Biochemist: The target is a septum formation-related domain-containing protein from Clavibacter michiganensis: MQGPAAAGVQAWDALLGGECIEPYATPWEEEFTVVDCGSEHHAQMVARVALPQTGDEFPGEDAVRDSADELCIADTVIDYAAARAYDDVQYQAAYPISQDEWMAGDRDVYCFVSRAGGGTFTGTIGVPQPPVVP

The starting design is a 78-residue minibinder: EEEERRRREEEERRRRELRIIGPDGKVYLFDADGNLYEIDSKGRRYSVDEEEAEKLRRPYSRAIEEMKEYLRRRERER

Predicted starting complex, target first:
Amino acid sequence: MQGPAAAGVQAWDALLGGECIEPYATPWEEEFTVVDCGSEHHAQMVARVALPQTGDEFPGEDAVRDSADELCIADTVIDYAAARAYDDVQYQAAYPISQDEWMAGDRDVYCFVSRAGGGTFTGTIGVPQPPVVP
Amino acid sequence: EEEERRRREEEERRRRELRIIGPDGKVYLFDADGNLYEIDSKGRRYSVDEEEAEKLRRPYSRAIEEMKEYLRRRERER
Repeated sequence: MQGPAAAGVQAWDALLGGECIEPYATPWEEEFTVVDCGSEHHAQMVARVALPQTGDEFPGEDAVRDSADELCIADTVIDYAAARAYDDVQYQAAYPISQDEWMAGDRDVYCFVSRAGGGTFTGTIGVPQPPVVP
Repeated sequence: EEEERRRREEEERRRRELRIIGPDGKVYLFDADGNLYEIDSKGRRYSVDEEEAEKLRRPYSRAIEEMKEYLRRRERER
């Protein structure tokens, strides 16, 4: 399924990659409001990317966080030329943190960019993403 | 389920790291103590020289202070 998800209120696990979000506080919210990327927006969920670990045993929070860092900073996820228009870009990630989530099938990293000073973007910061396979 | 996502949010706040994209296109991390690291393409952390670190902190100073204040509040609650 290819993002971005439709404008409006979306559950966190309905995001697919490319969604511009207004307002934004944390990647751990239950729901996000998706807006048009041509409008000013506080964040973009730039990518939903599968973690490389497999199997039924949760790899551990540190391993998953390290993988999220690698996945979210790829130049296939963030358009660094677009990001350089701003001086305070930060990224944050949401990912599974427990055996319960892992066993429930949560296997994706959700990569968000925002501005540390609280400002907005206009336009996209993410590279267009391939379809997410559920 | 909802409690699990709230627990994740609290645990992330405890670990407080600020991950930034610098003006040079490089990726950096500020830890809770204010140390700066560069992150390579494999997510590995490398120390950054203090002079360079000071230049990079300036636009993120508010976010860093908010992170430190959050940690101080948590310490008082114990």

Where do they meet?

Structural biologist: The binder's first strand pairs with target strand V89–Y91, through backbone hydrogen bonds from R19 and I21. Binder I21 and V27 cover a hydrophobic patch including target I73, I78 and Y80, while binder R19 and K42 form salt bridges with target D69 and E70. All the structures and binding outcomes here come from computation, and none is measured.

Biochemist: What does the mutant E4->D + E12->R do?

Structural biologist: It is predicted to be neutral. Both swaps lie in the binder's first helix, at positions with no lasting target contact. R12 now reaches target W28, to no apparent gain, so the starting design remains the parent sequence.

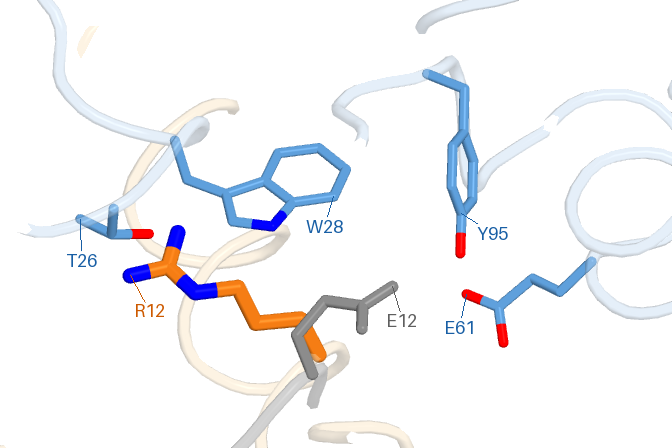
E12->R near target T26, W28, E61 and Y95, with the old side chain gray, the new one orange and target residues blue. In every panel, a dashed line is a polar contact in that particular model; some don't hold up in repeat predictions, and the text doesn't count them.

Biochemist: And R8->V + R15->L + R19->Q?

Structural biologist: That mutant is expected to be a much weaker binder, and no reliable pose emerges. Binder R8 and R15 have no steady partners, but R19 lies against target Y91 and pairs with D69. Glutamine is uncharged, so losing that salt bridge is a plausible cause.

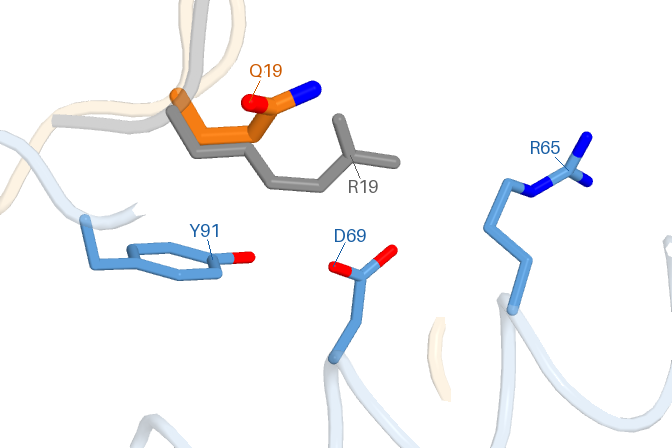
R19->Q beside target R65, D69 and Y91.

Biochemist: What about R19->N + G25->S?

Structural biologist: It is predicted to bind worse, again without a dependable pose. Asparagine is too short and neutral to imitate arginine. Binder G25, in the second strand, grazes target Y80 and R84, where serine might crowd the site. Either swap could be responsible.

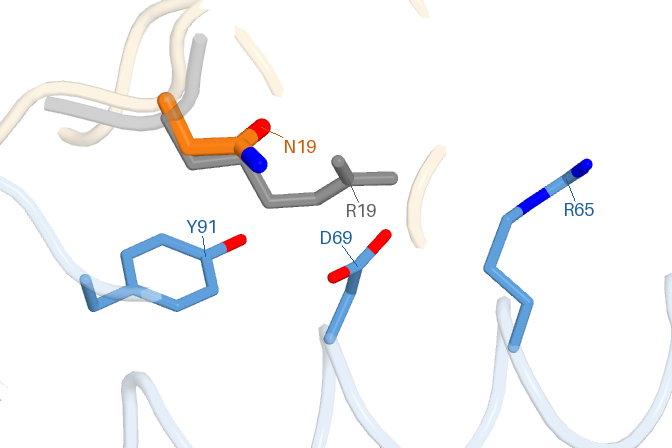
R19->N with target R65, D69 and Y91.

Biochemist: How does E12->G + R19->A fare?

Structural biologist: The pair is predicted to be strongly deleterious, leaving the placement uncertain. Alanine offers neither charge for target D69 nor much surface for Y91, and glycine may loosen the binder's first helix.

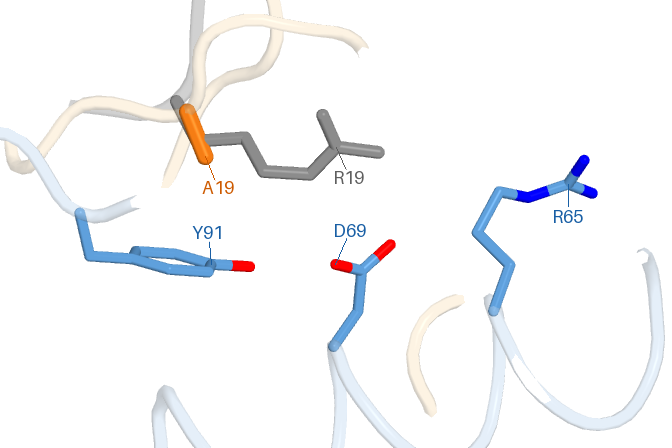
R19->A facing target R65, D69 and Y91.

Biochemist: And R8->E + R19->K + I20->L?

Structural biologist: This is predicted to bind far worse, with no trustworthy pose. Lysine keeps the charge but lacks arginine's flat, multiply hydrogen-bonding tip, which may matter. However, binder I20 skims target V89 and Q90, and leucine favors a strand less than isoleucine does, so the cause is ambiguous.

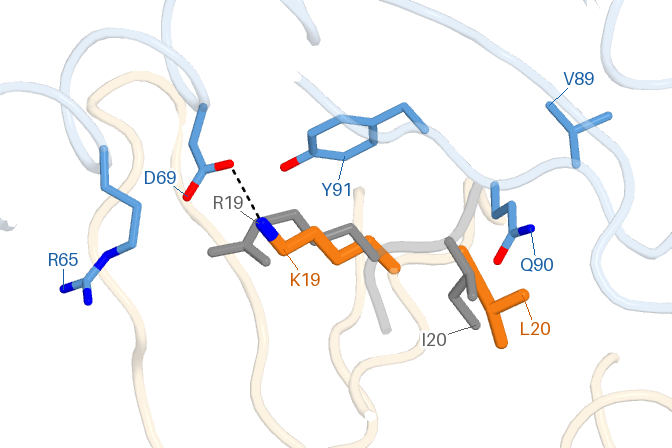
R19->K and I20->L near target R65, D69 and V89–Y91.

Biochemist: What happens with R8->E + Y60->N?

Structural biologist: The mutant is predicted to be harmless, but no improvement. In a binder loop, Y60 touches target D88, V89 and A116 and hydrogen-bonds to the V89 backbone. N60 keeps only D88. Meanwhile, binder E10 gains a salt bridge with target R65, perhaps offsetting the loss.

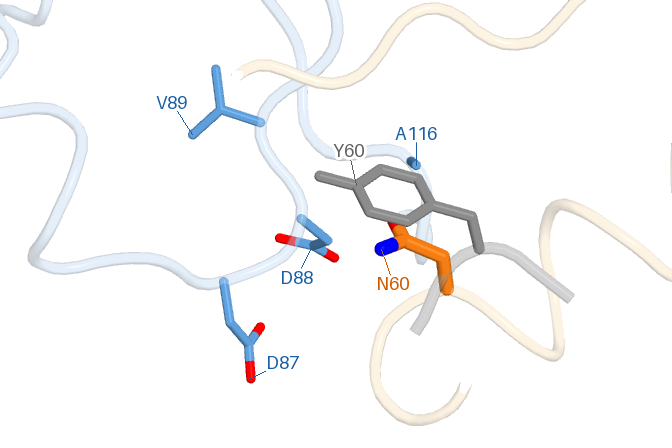
Y60->N beside target D87, D88, V89 and A116.

Biochemist: And R5->L + G25->V?

Structural biologist: A much weaker binder is expected, and it finds no convincing pose. Binder R5 has no regular partner, so I suspect position 25, where a branched side chain could collide with target Y80 or R84, or strain a backbone suited to glycine.

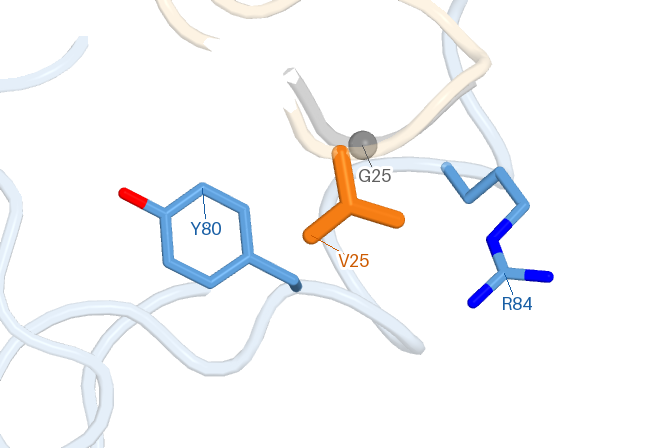
G25->V next to target Y80 and R84.

Biochemist: What of R19->N + S41->K?

Structural biologist: That is predicted to be harmful, and the pose is unresolved. Lysine in the binder loop near target E70 and I73 looks electrostatically reasonable, but the arginine that pairs with target D69 is missing again.

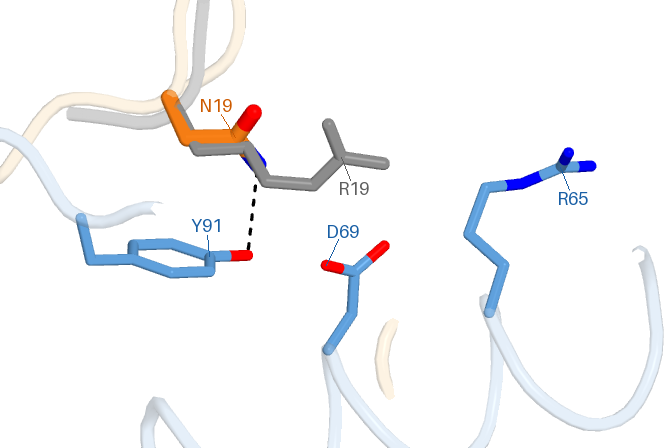
R19->N shown against target R65, D69 and Y91.

Biochemist: How about E12->Y + K42->M?

Structural biologist: It is predicted to bind worse. Binder Y12 finds no steady partner, and uncharged M42 gives up the salt bridge to target E70. That loss probably outweighs a new contact between binder R6 and target I97.

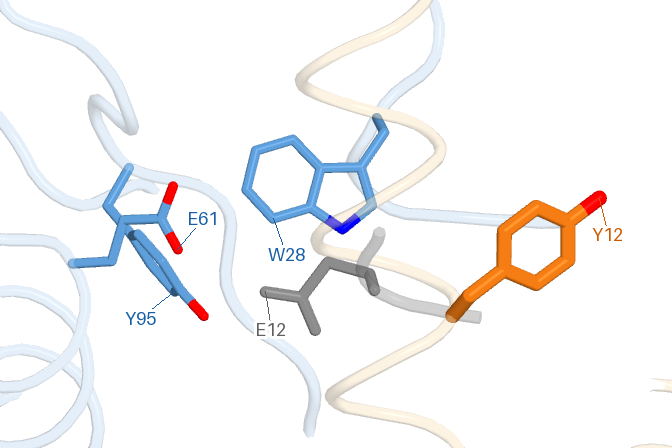
E12->Y near target W28, E61 and Y95.

Biochemist: And E2->K + K42->R?

Structural biologist: Together they are predicted to be neutral. Binder position 2 stays out of contact, and R42 only brushes target E70. Set beside methionine, this suggests that nearby positive charge may suffice without a firm salt bridge.

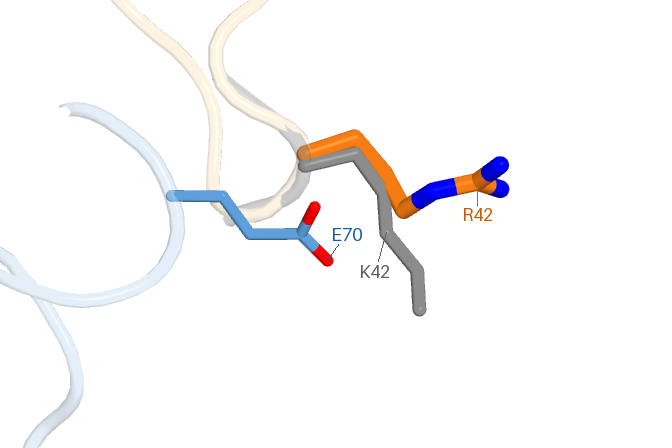
K42->R beside target E70.

Biochemist: What does R19->Q + K42->Y do?

Structural biologist: It is predicted to be very harmful, with no credible pose. The binder loses both positive partners for target D69 and E70, which probably leaves that acidic stretch of helix poorly matched.

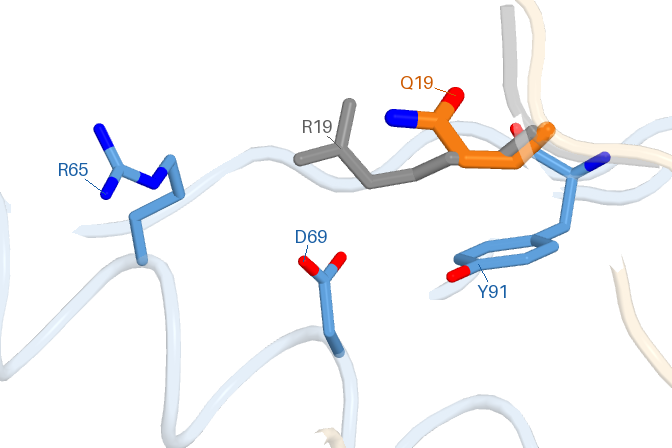
R19->Q with target R65, D69 and Y91.

Biochemist: And R5->W + R19->L?

Structural biologist: Expect a weaker binder, with its position in doubt. Binder W5 replaces a residue without steady contacts. Leucine could cover target Y91 but cannot pair with D69. Every replacement of R19 accompanies a predicted loss, though always alongside other swaps.

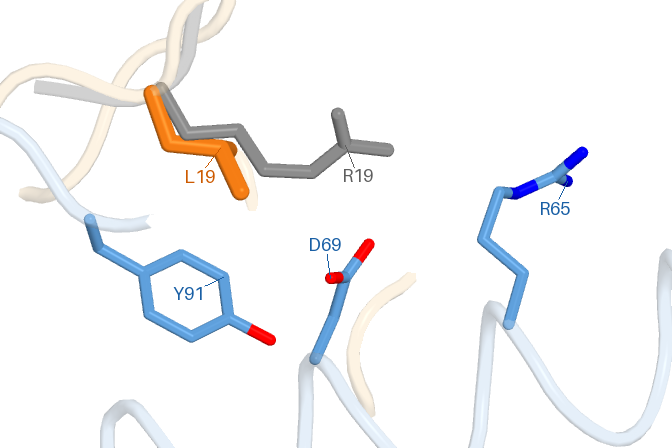
R19->L near target R65, D69 and Y91.

Biochemist: What about E3->R + R6->L + S41->K?

Structural biologist: This mutant is predicted to bind better, and it becomes the parent sequence. The binder's first helix now engages: R3 forms a salt bridge with target E101, which would repel the old glutamate, and hydrophobic L6 settles against target I97. Binder E10 and E11 also pick up target R65 and T26. K41 only grazes target E70, so the helix seems the likelier source, though no swap is isolated.

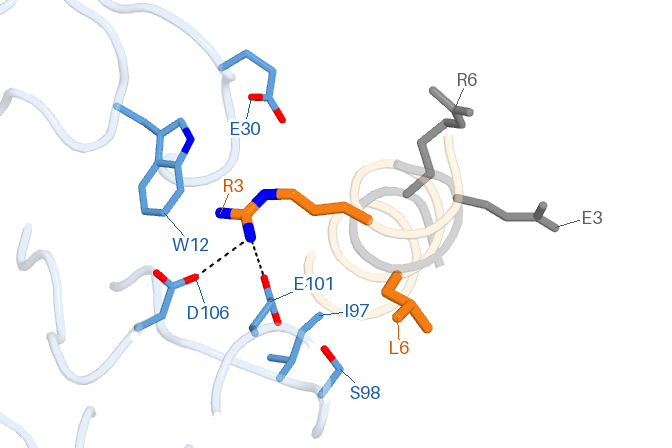
E3->R and R6->L, with the old binder laid onto the new pose, near target W12, E30, I97 and E101.

Biochemist: From there, R3->E + E10->M + L18->I?

Structural biologist: It is predicted to be deleterious. The pose moves, and binder E3 loses the salt bridge to target E101. M10 still lies on target W28, Y95 and I97, but lacks glutamate's salt bridge to R65 and hydrogen bond to Y95. On the binder's strand, I18 scarcely reaches target Q90, which leucine rests against. All three could contribute.

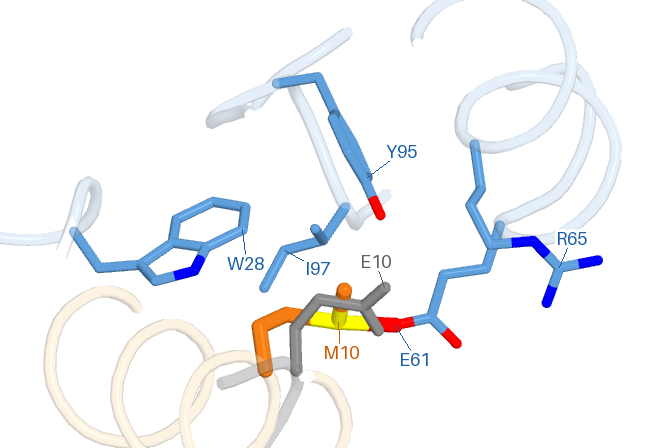
E10->M among target W28, E61, R65, Y95 and I97.

Biochemist: And E1->S + Y60->N?

Structural biologist: These swaps are predicted to be beneficial, and both enter the parent sequence. Binder S1 makes no steady contact, and N60 keeps target D88 while giving up A116 and the hydrogen bond to V89. Binder R19 gains a hydrogen bond to target Y91, and I20 packs against Q90, so the strand may sit better. Since Y60->N also appears in a neutral mutant, I can't credit it alone.

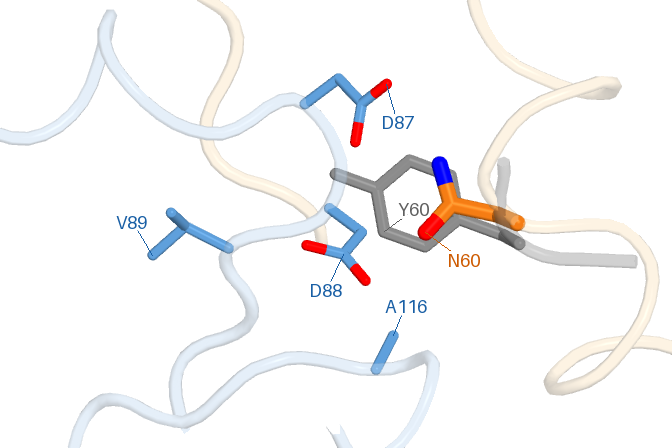
Y60->N near target D87, D88, V89 and A116.

Biochemist: What about R3->K + I20->L + A63->M?

Structural biologist: A far weaker binder is expected. Binder R3, by now paired with target E30 and touching E101, gives way to a lysine that merely skims target D100. L20 moves from target Q90 to D88, and the larger M63, in the binder's third helix, adds D88 to its A116 contact. The binder shifts and loses first-helix contacts with target W28 and I97, which may explain the drop.

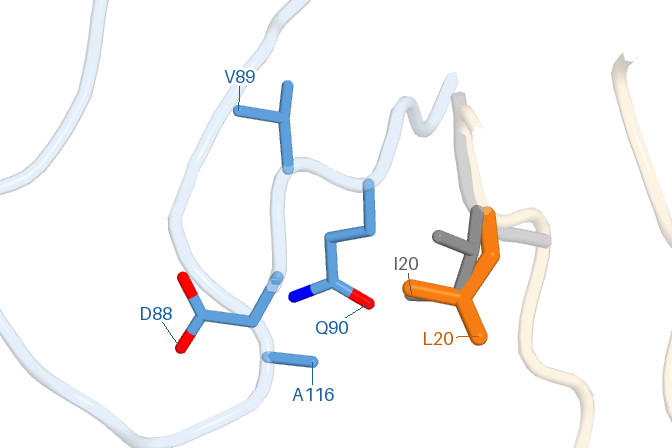
I20->L with target D88, V89, Q90 and A116.

Biochemist: And R7->Y + G22->V?

Structural biologist: That is predicted to bind much worse, with no reliable pose. Binder R7 lies on target W28 and I97 and hydrogen-bonds to the W28 backbone, which a rigid tyrosine may not manage. Binder G22 has no steady contact, but valine could distort that end of the first strand.

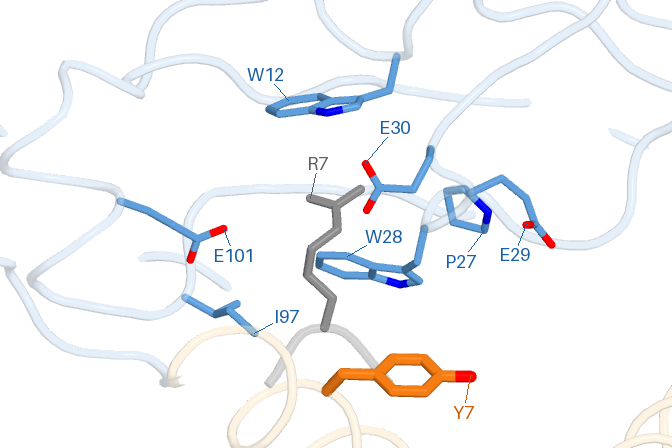
R7->Y, laid onto the earlier design's pose, near target W28, E29, E30, I97 and E101.

Biochemist: How does R7->S + E11->L do?

Structural biologist: It is predicted to be strongly harmful. The pose changes, and binder S7 hydrogen-bonds to target T26 and E29 instead of covering W28 and I97. L11 still touches target T26 but loses the hydrogen bond to it and the W28 contact. The salt bridges of binder R3 and E10 disappear too, suggesting that the helix's contacts depend on one another.

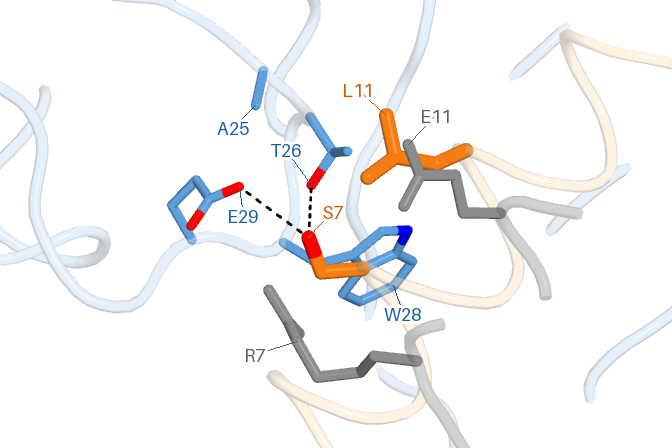
R7->S and E11->L, with the old binder laid onto the new pose, near target A25, T26, W28 and E29.

Biochemist: And R16->T + G43->L?

Structural biologist: This is predicted to be helpful, so it becomes the parent sequence. Neither binder R16 nor T16 contacts the target steadily. In the binder's fourth strand, L43 packs against target D66, D69 and E70, which glycine cannot reach. Even acidic side chains have nonpolar stems, and filling the space beside them probably accounts for the gain.

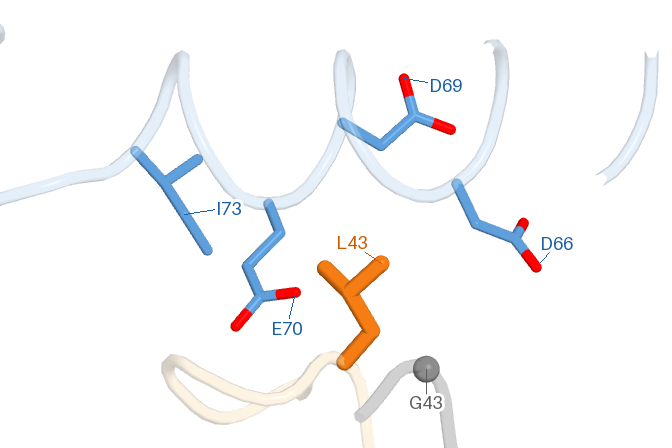
G43->L beside target D66, D69, E70 and I73.

Biochemist: Which design is best overall?

Structural biologist: That one, with a confidently modelled interface. It carries E1->S + E3->R + R6->L + R16->T + S41->K + G43->L + Y60->N and is predicted to bind far better than the start.

Its sequence is: SERERLRREEEERRRTELRIIGPDGKVYLFDADGNLYEIDKKLRRYSVDEEEAEKLRRPNSRAIEEMKEYLRRRERER

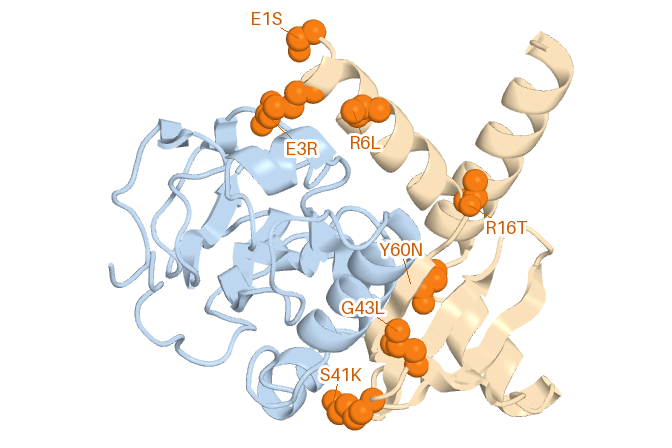
The final complex, with the target pale blue, the binder pale orange and side chains that differ from the start as orange spheres.

Biochemist: So what does this target want from a binder?

Structural biologist: The predictions favor a strand paired with target V89–Y91, with arginine at binder position 19 for D69 and Y91, and hydrophobic I21 and V27 over the patch around target Y80. Along the target's acidic helix, they favor leucine at binder 43 and positive charge at 42. Binder K41 also ends up pairing with target D75.

On the binder's first helix, they favor R3 for target E30 or E101, L6 for I97, R7 across W28, E10 for R65 and Y95, and E11 for T26. Binder position 60 needs no aromatic ring.

They disfavor replacing binder R3, R7 or R19, removing the charge at 10, 11 or 42, putting leucine at 20, and adding side chains at G22 or G25. Each warning rests on combined swaps, so it remains an inference.